# Editing a minibinder against a DUF7344 domain-containing protein

The target is a DUF7344 domain-containing protein from Halobacteriales.

Target sequence: MTGDSVGGDDDRDGSVGIDEVLSLLSDRYRRHALACLDGLPAPITLEGLTDQVAGREFQQPPDKVSMIKRTQIATALHHTHLPKLDEVGIIVYDGDEGKVTEIRIEPPLTGFLDKIRRHEG

Starting binder: QPLKWPDIKFKSEKSFKNMFNLLLRNAKIVVDKKIKYGDDEPGVESDEDIMDMLESIKKISKGKKKENKKINKLIKKFEKYQKKRQ

Here is the predicted structure of the unmutated complex.
Amino acid sequence: MTGDSVGGDDDRDGSVGIDEVLSLLSDRYRRHALACLDGLPAPITLEGLTDQVAGREFQQPPDKVSMIKRTQIATALHHTHLPKLDEVGIIVYDGDEGKVTEIRIEPPLTGFLDKIRRHEG
Amino acid sequence: QPLKWPDIKFKSEKSFKNMFNLLLRNAKIVVDKKIKYGDDEPGVESDEDIMDMLESIKKISKGKKKENKKINKLIKKFEKYQKKRQ
Repeated sequence: MTGDSVGGDDDRDGSVGIDEVLSLLSDRYRRHALACLDGLPAPITLEGLTDQVAGREFQQPPDKVSMIKRTQIATALHHTHLPKLDEVGIIVYDGDEGKVTEIRIEPPLTGFLDKIRRHEG
Repeated sequence: QPLKWPDIKFKSEKSFKNMFNLLLRNAKIVVDKKIKYGDDEPGVESDEDIMDMLESIKKISKGKKKENKKINKLIKKFEKYQKKRQ
């Protein structure tokens, strides 16, 4: 009997699958965060990561990006994106201190991130 | 993909206080800039965006008496400014 309809996770042997990679890359701000994290040493503060993401999104120095937009980015990183990256094991996010303390960006994700950098320029 | 205020859940009291303090600090800066410059300076936020931010902060402070008082004070300040412009 095949696994039938019992959750459908038999294909996952502890590695990041293509569906999980595509899910991680489905949000533009999460892609920006991943690109920044791949190039920065840990630890990285929420505030510092926010500035880097804002600069990428708006192609401006962070202090020229709207305060509301920077705040929205910080809020989304804290509540949605960094916890998701932590959950899948790509980072360790200390939400109490607002810090990324470990970064584990590995293939195949690195390959997709390299292609994204070329297109986002 | 426009930016939105996410639905916010806090895992700890410390995480809540840190994020609330960041939000309130930034909201004060935004409101004070709007009151000082109106629409005269590039980069000044629209009234709609400011109210959306303030309402989002108020939502996360629900049930938190001290924090709710702080955001309500800022909302009243902005509403007073809006009435003066009418």

All structures and binding effects described here are predictions, not measurements.

## Glutamate in place of Asp47, phenylalanine in place of Met53, glutamine in place of Glu55, leucine in place of Gln82

This variant is predicted to bind less strongly than the starting design, which stays. Of the edited binder positions, only 53, in helix 2, has steady contacts, resting on target Ile68 and Thr71 with either side chain. Binder Arg25 loses its salt bridge to target Glu47, which may contribute, but no single edit can be blamed.

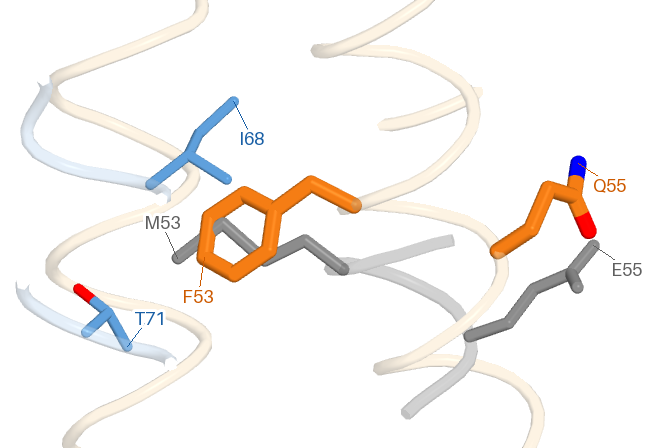
Phenylalanine in place of Met53 and glutamine in place of Glu55, with old side chains gray, new ones orange, and target Ile68 and Thr71 blue. Dashes in these pictures mark polar contacts in a single prediction; the description keeps to bonds found in a majority of the models.

## Glycine in place of Lys4, threonine in place of Ser12

These loop edits seem to help predicted binding, and both are carried forward. Threonine keeps serine's hydrogen bond to target Asp96 and adds packing against it, plausibly through its extra methyl group. Position 4 only grazes target Gln72 either way, though either edit could supply the gain.

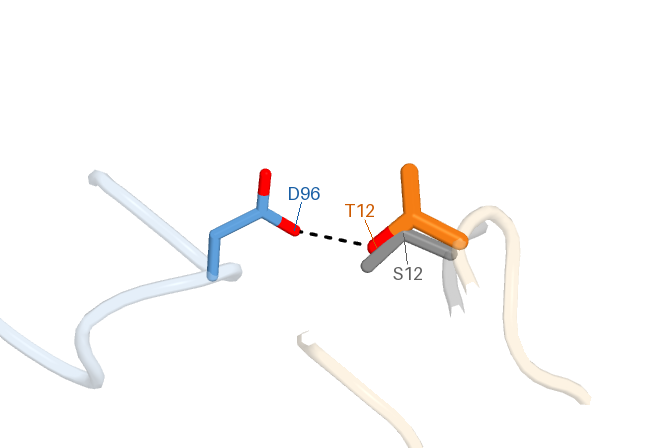
Threonine in place of Ser12, with target Asp96.

## Lysine in place of Ile29

The modelled complex is about as tight as that of the best design so far, and the edit is not kept. Isoleucine in helix 1 lies against target Met67, whereas lysine hardly reaches it, so this hydrophobic contact appears dispensable.

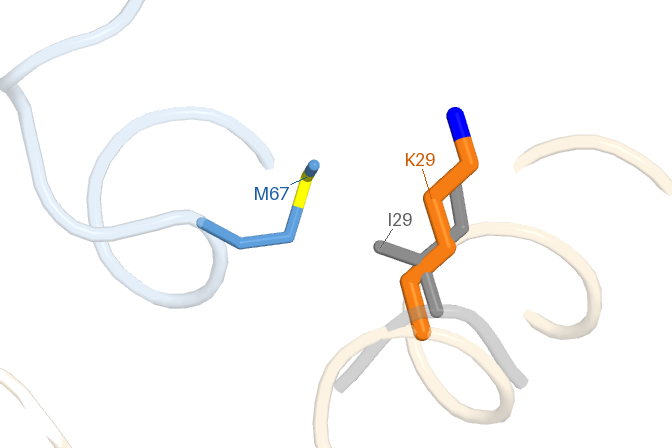
Lysine in place of Ile29, with target Met67.

## Arginine in place of Gln1, tyrosine in place of Pro6, threonine in place of Met19, tyrosine in place of Asp49

This variant is predicted to bind far less strongly than the best design so far. Previously, binder Pro6 rests on target Thr75 and binder Met19 on target His78. Disturbing that packing may matter, but the variant cannot be placed reliably, so its contacts are unknown.

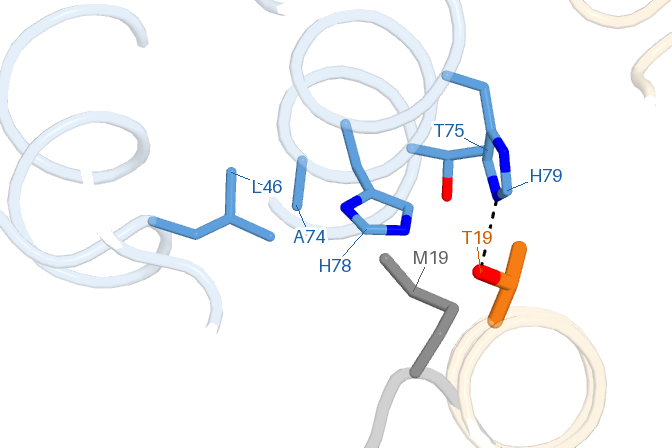
Threonine in place of Met19, with target Leu46, Thr75, His78 and His79.

## Histidine in place of Leu22

This helix 1 edit seems to hurt predicted binding greatly. Leucine packs against target Glu47, while histidine finds no steady partner, and the salt bridge from binder Arg25 to that glutamate also disappears. A flat, polar ring probably fits here less well than an aliphatic side chain.

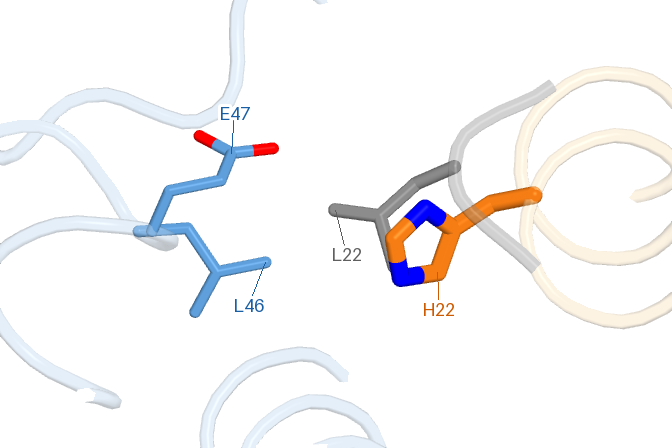
Histidine in place of Leu22, with target Leu46 and Glu47.

## Arginine in place of Gln1, isoleucine in place of Val30

The modelled complex is far less tight than that of the best design so far. Position 1 remains marginal, and isoleucine in helix 1 meets target Met67 and Ile68 as valine does. Packing shifts around target Thr71 and Thr75, but the contacts do not readily explain so large a loss.

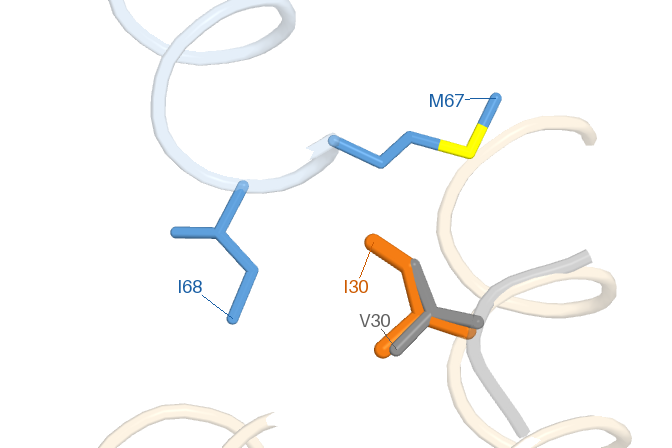
Isoleucine in place of Val30, with target Met67 and Ile68.

## Aspartate in place of Asn18

This variant is predicted to bind far less strongly than the best design so far. Asparagine in helix 1 hydrogen-bonds to the backbone of target Asp96; aspartate makes no lasting contact. It lacks the amide donor and brings negative charge toward target Asp96 and Glu97, which may explain why binder Thr12 and Lys14 also lose their bonds to that acidic loop.

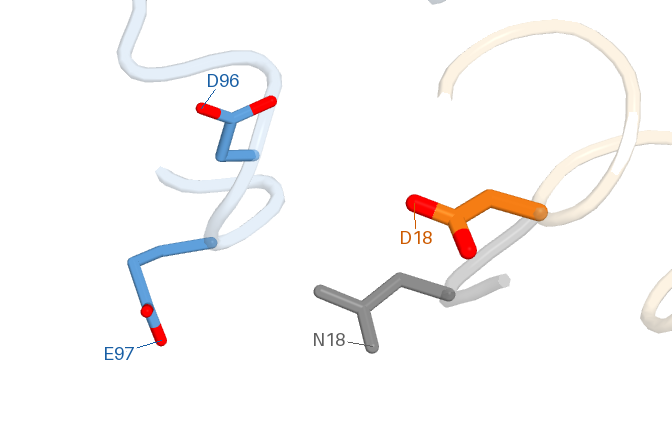
Aspartate in place of Asn18, with target Asp96 and Glu97.

## Glutamate in place of Ile8, alanine in place of Met19, isoleucine in place of Arg25, serine in place of Glu45

Together these seem to hurt predicted binding severely, leaving no dependable binding arrangement. All the replaced residues touch the target, providing packing on its Thr75, His78 and His79, a salt bridge to its Glu47, and hydrogen bonds along its Ser66 to Ile68. The losses may be cumulative.

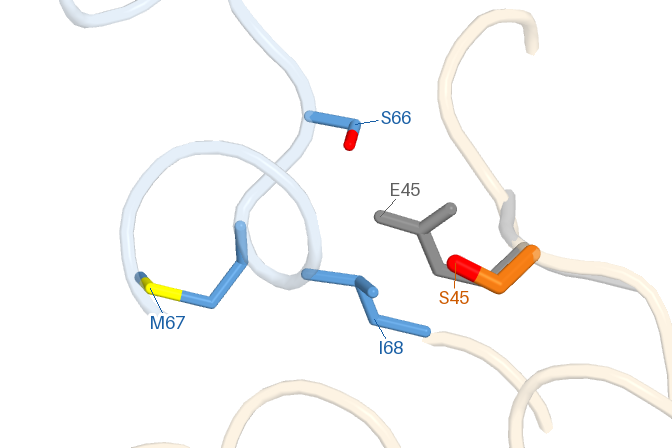
Serine in place of Glu45, laid onto the earlier design's pose, with target Ser66, Met67 and Ile68.

## Tyrosine in place of Leu3, phenylalanine in place of Asp7, arginine in place of Leu22, threonine in place of Ile29

The complex is predicted to be far less tight than that of the best design so far, and its geometry is uncertain. Beforehand, binder Leu3 nestles among target Tyr29, Lys69, Gln72 and Ile73, where tyrosine may be too bulky. Losing binder Leu22, already seen to be sensitive, is another possible cause.

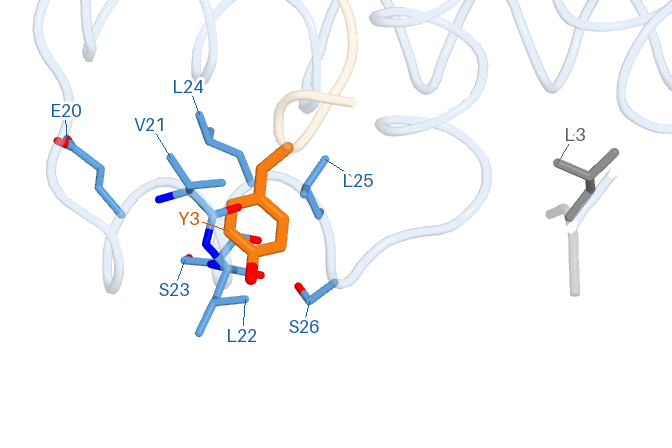
Tyrosine in place of Leu3, laid onto the earlier design's pose, with target Glu20 through Ser26.

## Alanine in place of Gln1

This variant is predicted to bind more strongly than the best design so far and is carried forward. Glutamine only brushes target Ser26 through Tyr29, whereas alanine's backbone hydrogen-bonds to target Asp27. A small side chain may let the chain end settle, outweighing a lost hydrogen bond between binder Ser15 and target His78.

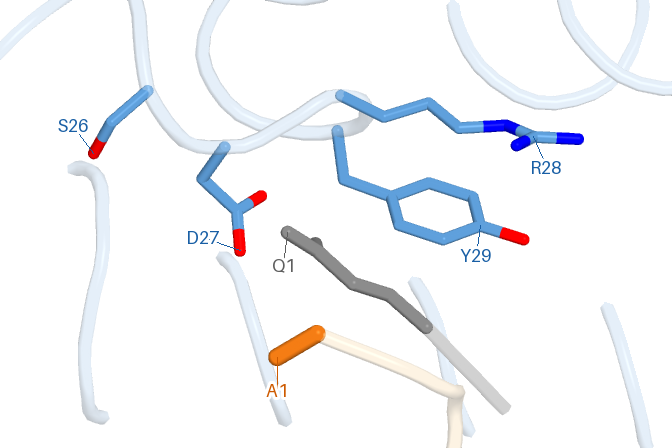
Alanine in place of Gln1, with target Ser26 through Tyr29.

## Proline in place of Leu3, leucine in place of Phe10, arginine in place of Asn18, aspartate in place of Asn26

These edits seem to hurt predicted binding greatly. Yet proline adds a backbone hydrogen bond to target Gln72, leucine meets target His79, arginine forms a salt bridge with target Glu47, and aspartate keeps the hydrogen bond to target Thr71. Although binder Thr12 and Ser15 lose some hold on the target's acidic loop, the contacts do not clearly account for the result.

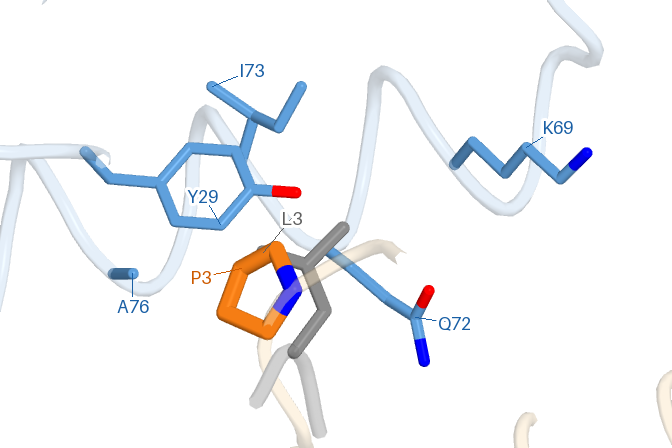
Proline in place of Leu3, with target Tyr29, Gln72, Ile73 and Ala76.

## Phenylalanine in place of Asn18, tyrosine in place of Leu23, serine in place of Asp47, phenylalanine in place of Ser56

The modelled complex is tighter than that of the best design so far, and all four edits are kept. In helix 1, binder Phe18 trades a hydrogen bond for packing on target Leu46, Glu97 and Gly98. Binder Tyr23 turns leucine's glancing contacts into packing on target Thr71 and a hydrogen bond to target Thr75. The helix 2 edits make little or no contact, so the helix 1 rings are the likelier contributors, though neither is tested alone.

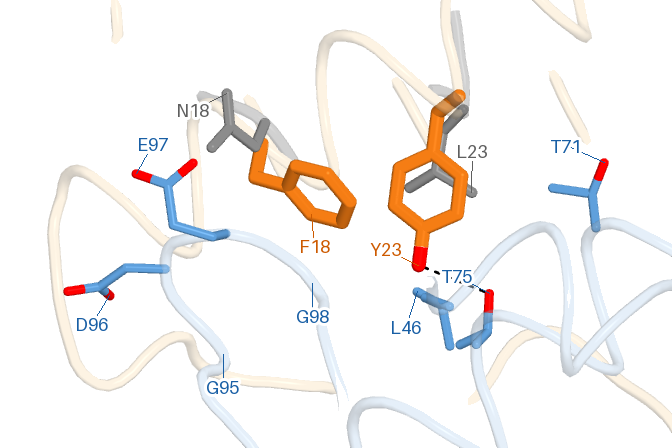
Phenylalanine in place of Asn18 and tyrosine in place of Leu23, with target Leu46, Thr71, Thr75 and Gly95 through Gly98.

## Glutamine in place of Trp5, aspartate in place of Asn26, leucine in place of Val30, tryptophan in place of Glu45

This variant is predicted to bind far less strongly than the best design so far. Binder position 5 lets go of target Thr71 and Gln72, position 26 loses its hydrogen bond to target Thr71, position 30 leaves target Ile68, and position 45 loses all steady contact. The grip on this target helix probably weakens at several points.

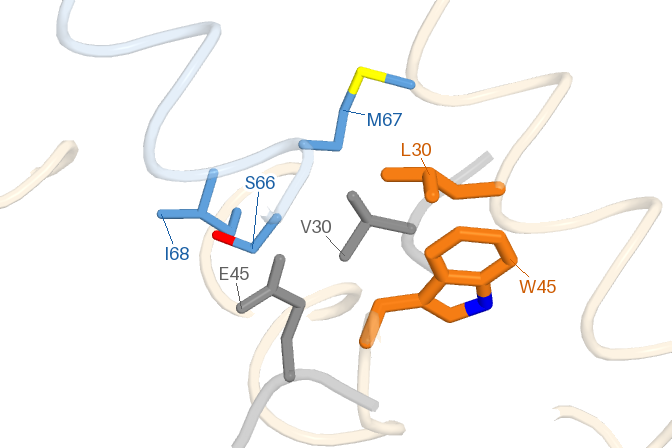
Tryptophan in place of Glu45 and leucine in place of Val30, with target Ser66, Met67 and Ile68.

## Threonine in place of Met53

This edit seems not to matter for predicted binding and is not kept. Methionine reaches target Ile68 and Thr71, while the shorter threonine only skims the former, suggesting that this packing contributes little.

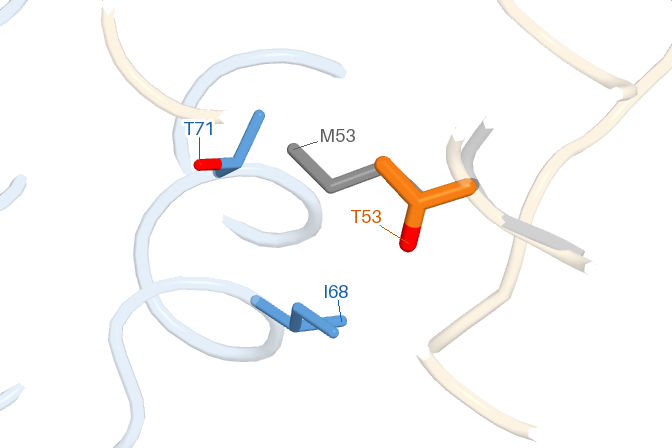
Threonine in place of Met53, with target Ile68 and Thr71.

## Histidine in place of Trp5, serine in place of Pro6, tyrosine in place of Lys14, asparagine in place of Phe18

The modelled complex is far less tight than that of the best design so far. Asparagine regains its hydrogen bond to target Asp96 but gives up the ring's packing, while tyrosine rests on that aspartate as lysine does. Binder position 5 shifts to target Thr75, position 6 disengages, and Leu3 loses target Tyr29 and Ile73. Either region could be responsible.

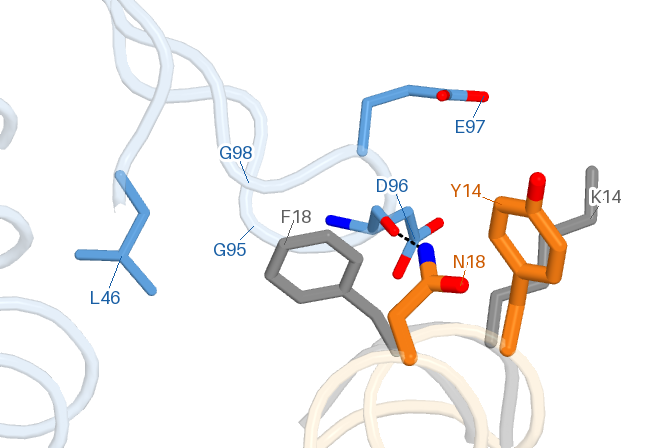
Asparagine in place of Phe18 and tyrosine in place of Lys14, with target Leu46 and Gly95 through Gly98.

## Lysine in place of Ala1, leucine in place of Trp5, isoleucine in place of Lys9, arginine in place of Thr12

This variant is predicted to bind less strongly than the best design so far. Arginine gains a salt bridge to target Asp96, but position 5 moves from target Thr71 and Gln72 to Thr75. Binder Leu3 loses target Tyr29 and Ile73, as in every variant replacing Trp5, suggesting that the large ring positions the binder's opening loop.

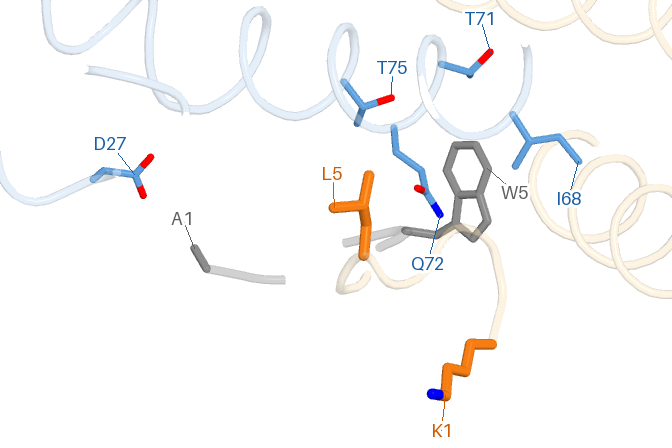
Leucine in place of Trp5 and lysine in place of Ala1, with target Asp27, Thr71, Gln72 and Thr75.

## Valine in place of Ile50

This helix 2 edit appears neutral for predicted binding and is not kept. Both side chains only graze target Ile68, and binder Met53 loses its packing there at no evident cost.

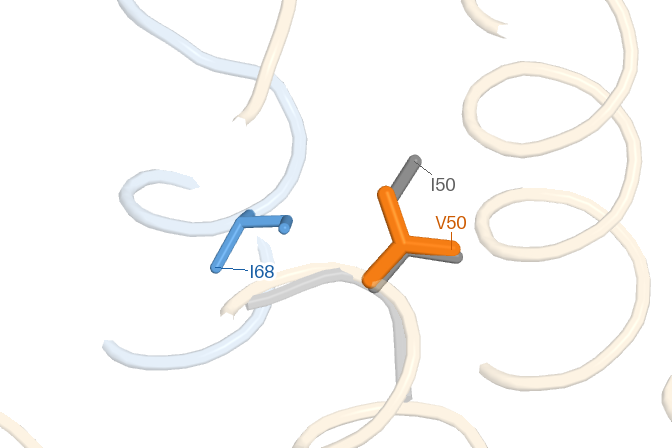
Valine in place of Ile50, with target Ile68.

## Threonine in place of Ala1, arginine in place of Glu45

The modelled complex is about as tight as that of the best design so far, which stays. Position 1 is peripheral either way. Arginine still leans on target Ile68 but loses glutamate's hydrogen bonds to target Ser66 and the backbone of Met67 and Ile68, so those bonds seem replaceable.

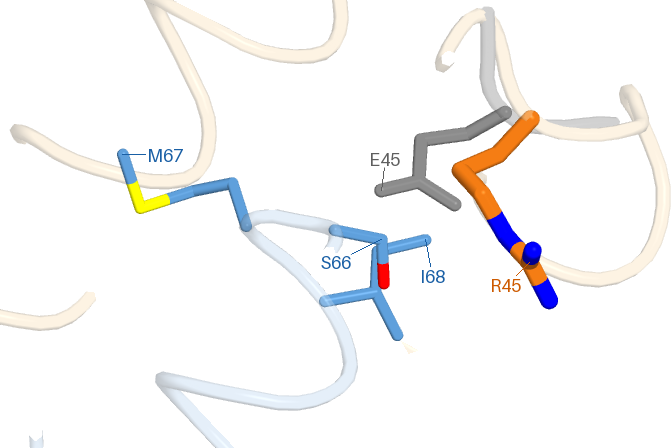
Arginine in place of Glu45, with target Ser66, Met67 and Ile68.

## Glutamate in place of Asp7

This variant is predicted to bind about as strongly as the best design so far and is not kept. Aspartate in this loop has no steady partner, and the longer glutamate keeps the charge while only brushing target His79.

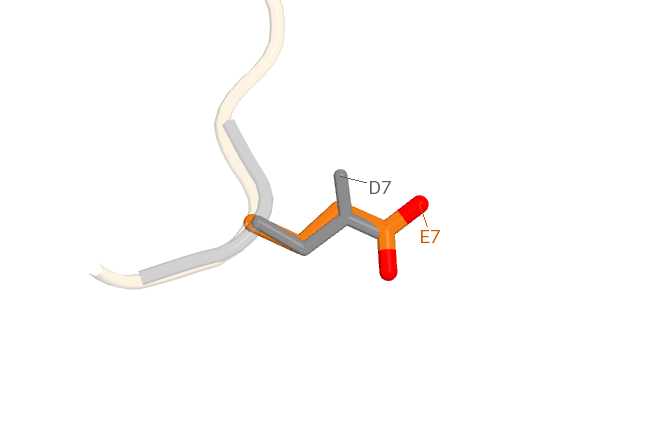
Glutamate in place of Asp7, with no target residue close enough to draw.

## The resulting design

The best design overall carries Ala1, Gly4, Thr12, Phe18, Tyr23, Ser47 and Phe56. It is predicted to bind far more strongly than the start, with a confidently modelled interface.

Final binder: APLGWPDIKFKTEKSFKFMFNLYLRNAKIVVDKKIKYGDDEPGVESSEDIMDMLEFIKKISKGKKKENKKINKLIKKFEKYQKKRQ

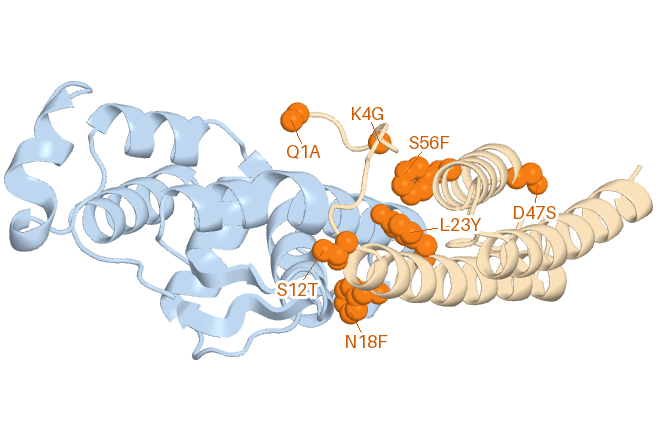
The final complex, with the target pale blue, the binder pale orange, and side chains that differ from the start as orange spheres.

## What this target wants from a binder

The predictions favor a helix 1 that presents hydrophobic and aromatic side chains: Phe18 against target Leu46, Glu97 and Gly98, Met19 against target Leu46 and His78, and Tyr23 against target Thr71 and Thr75. Binder Leu22 packs against target Glu47 beside the Arg25 salt bridge, while the small polar Thr12 and Ser15 hydrogen-bond to the target's loop around Asp96. Single edits show that positions 18 and 22 are sensitive; support for the other choices comes from combined edits and modelled contacts.

In the binder's opening loop, the predictions favor a small first residue, Leu3 against target Tyr29 and Ile73, and Trp5 against target Thr71 and Gln72. Binder positions 7, 29, 45, 50 and 53 tolerate at least some change.

They disfavor aspartate at binder position 18 and histidine at 22, and, less certainly, replacing Leu3, Trp5, Pro6, Met19, Asn26 or Val30.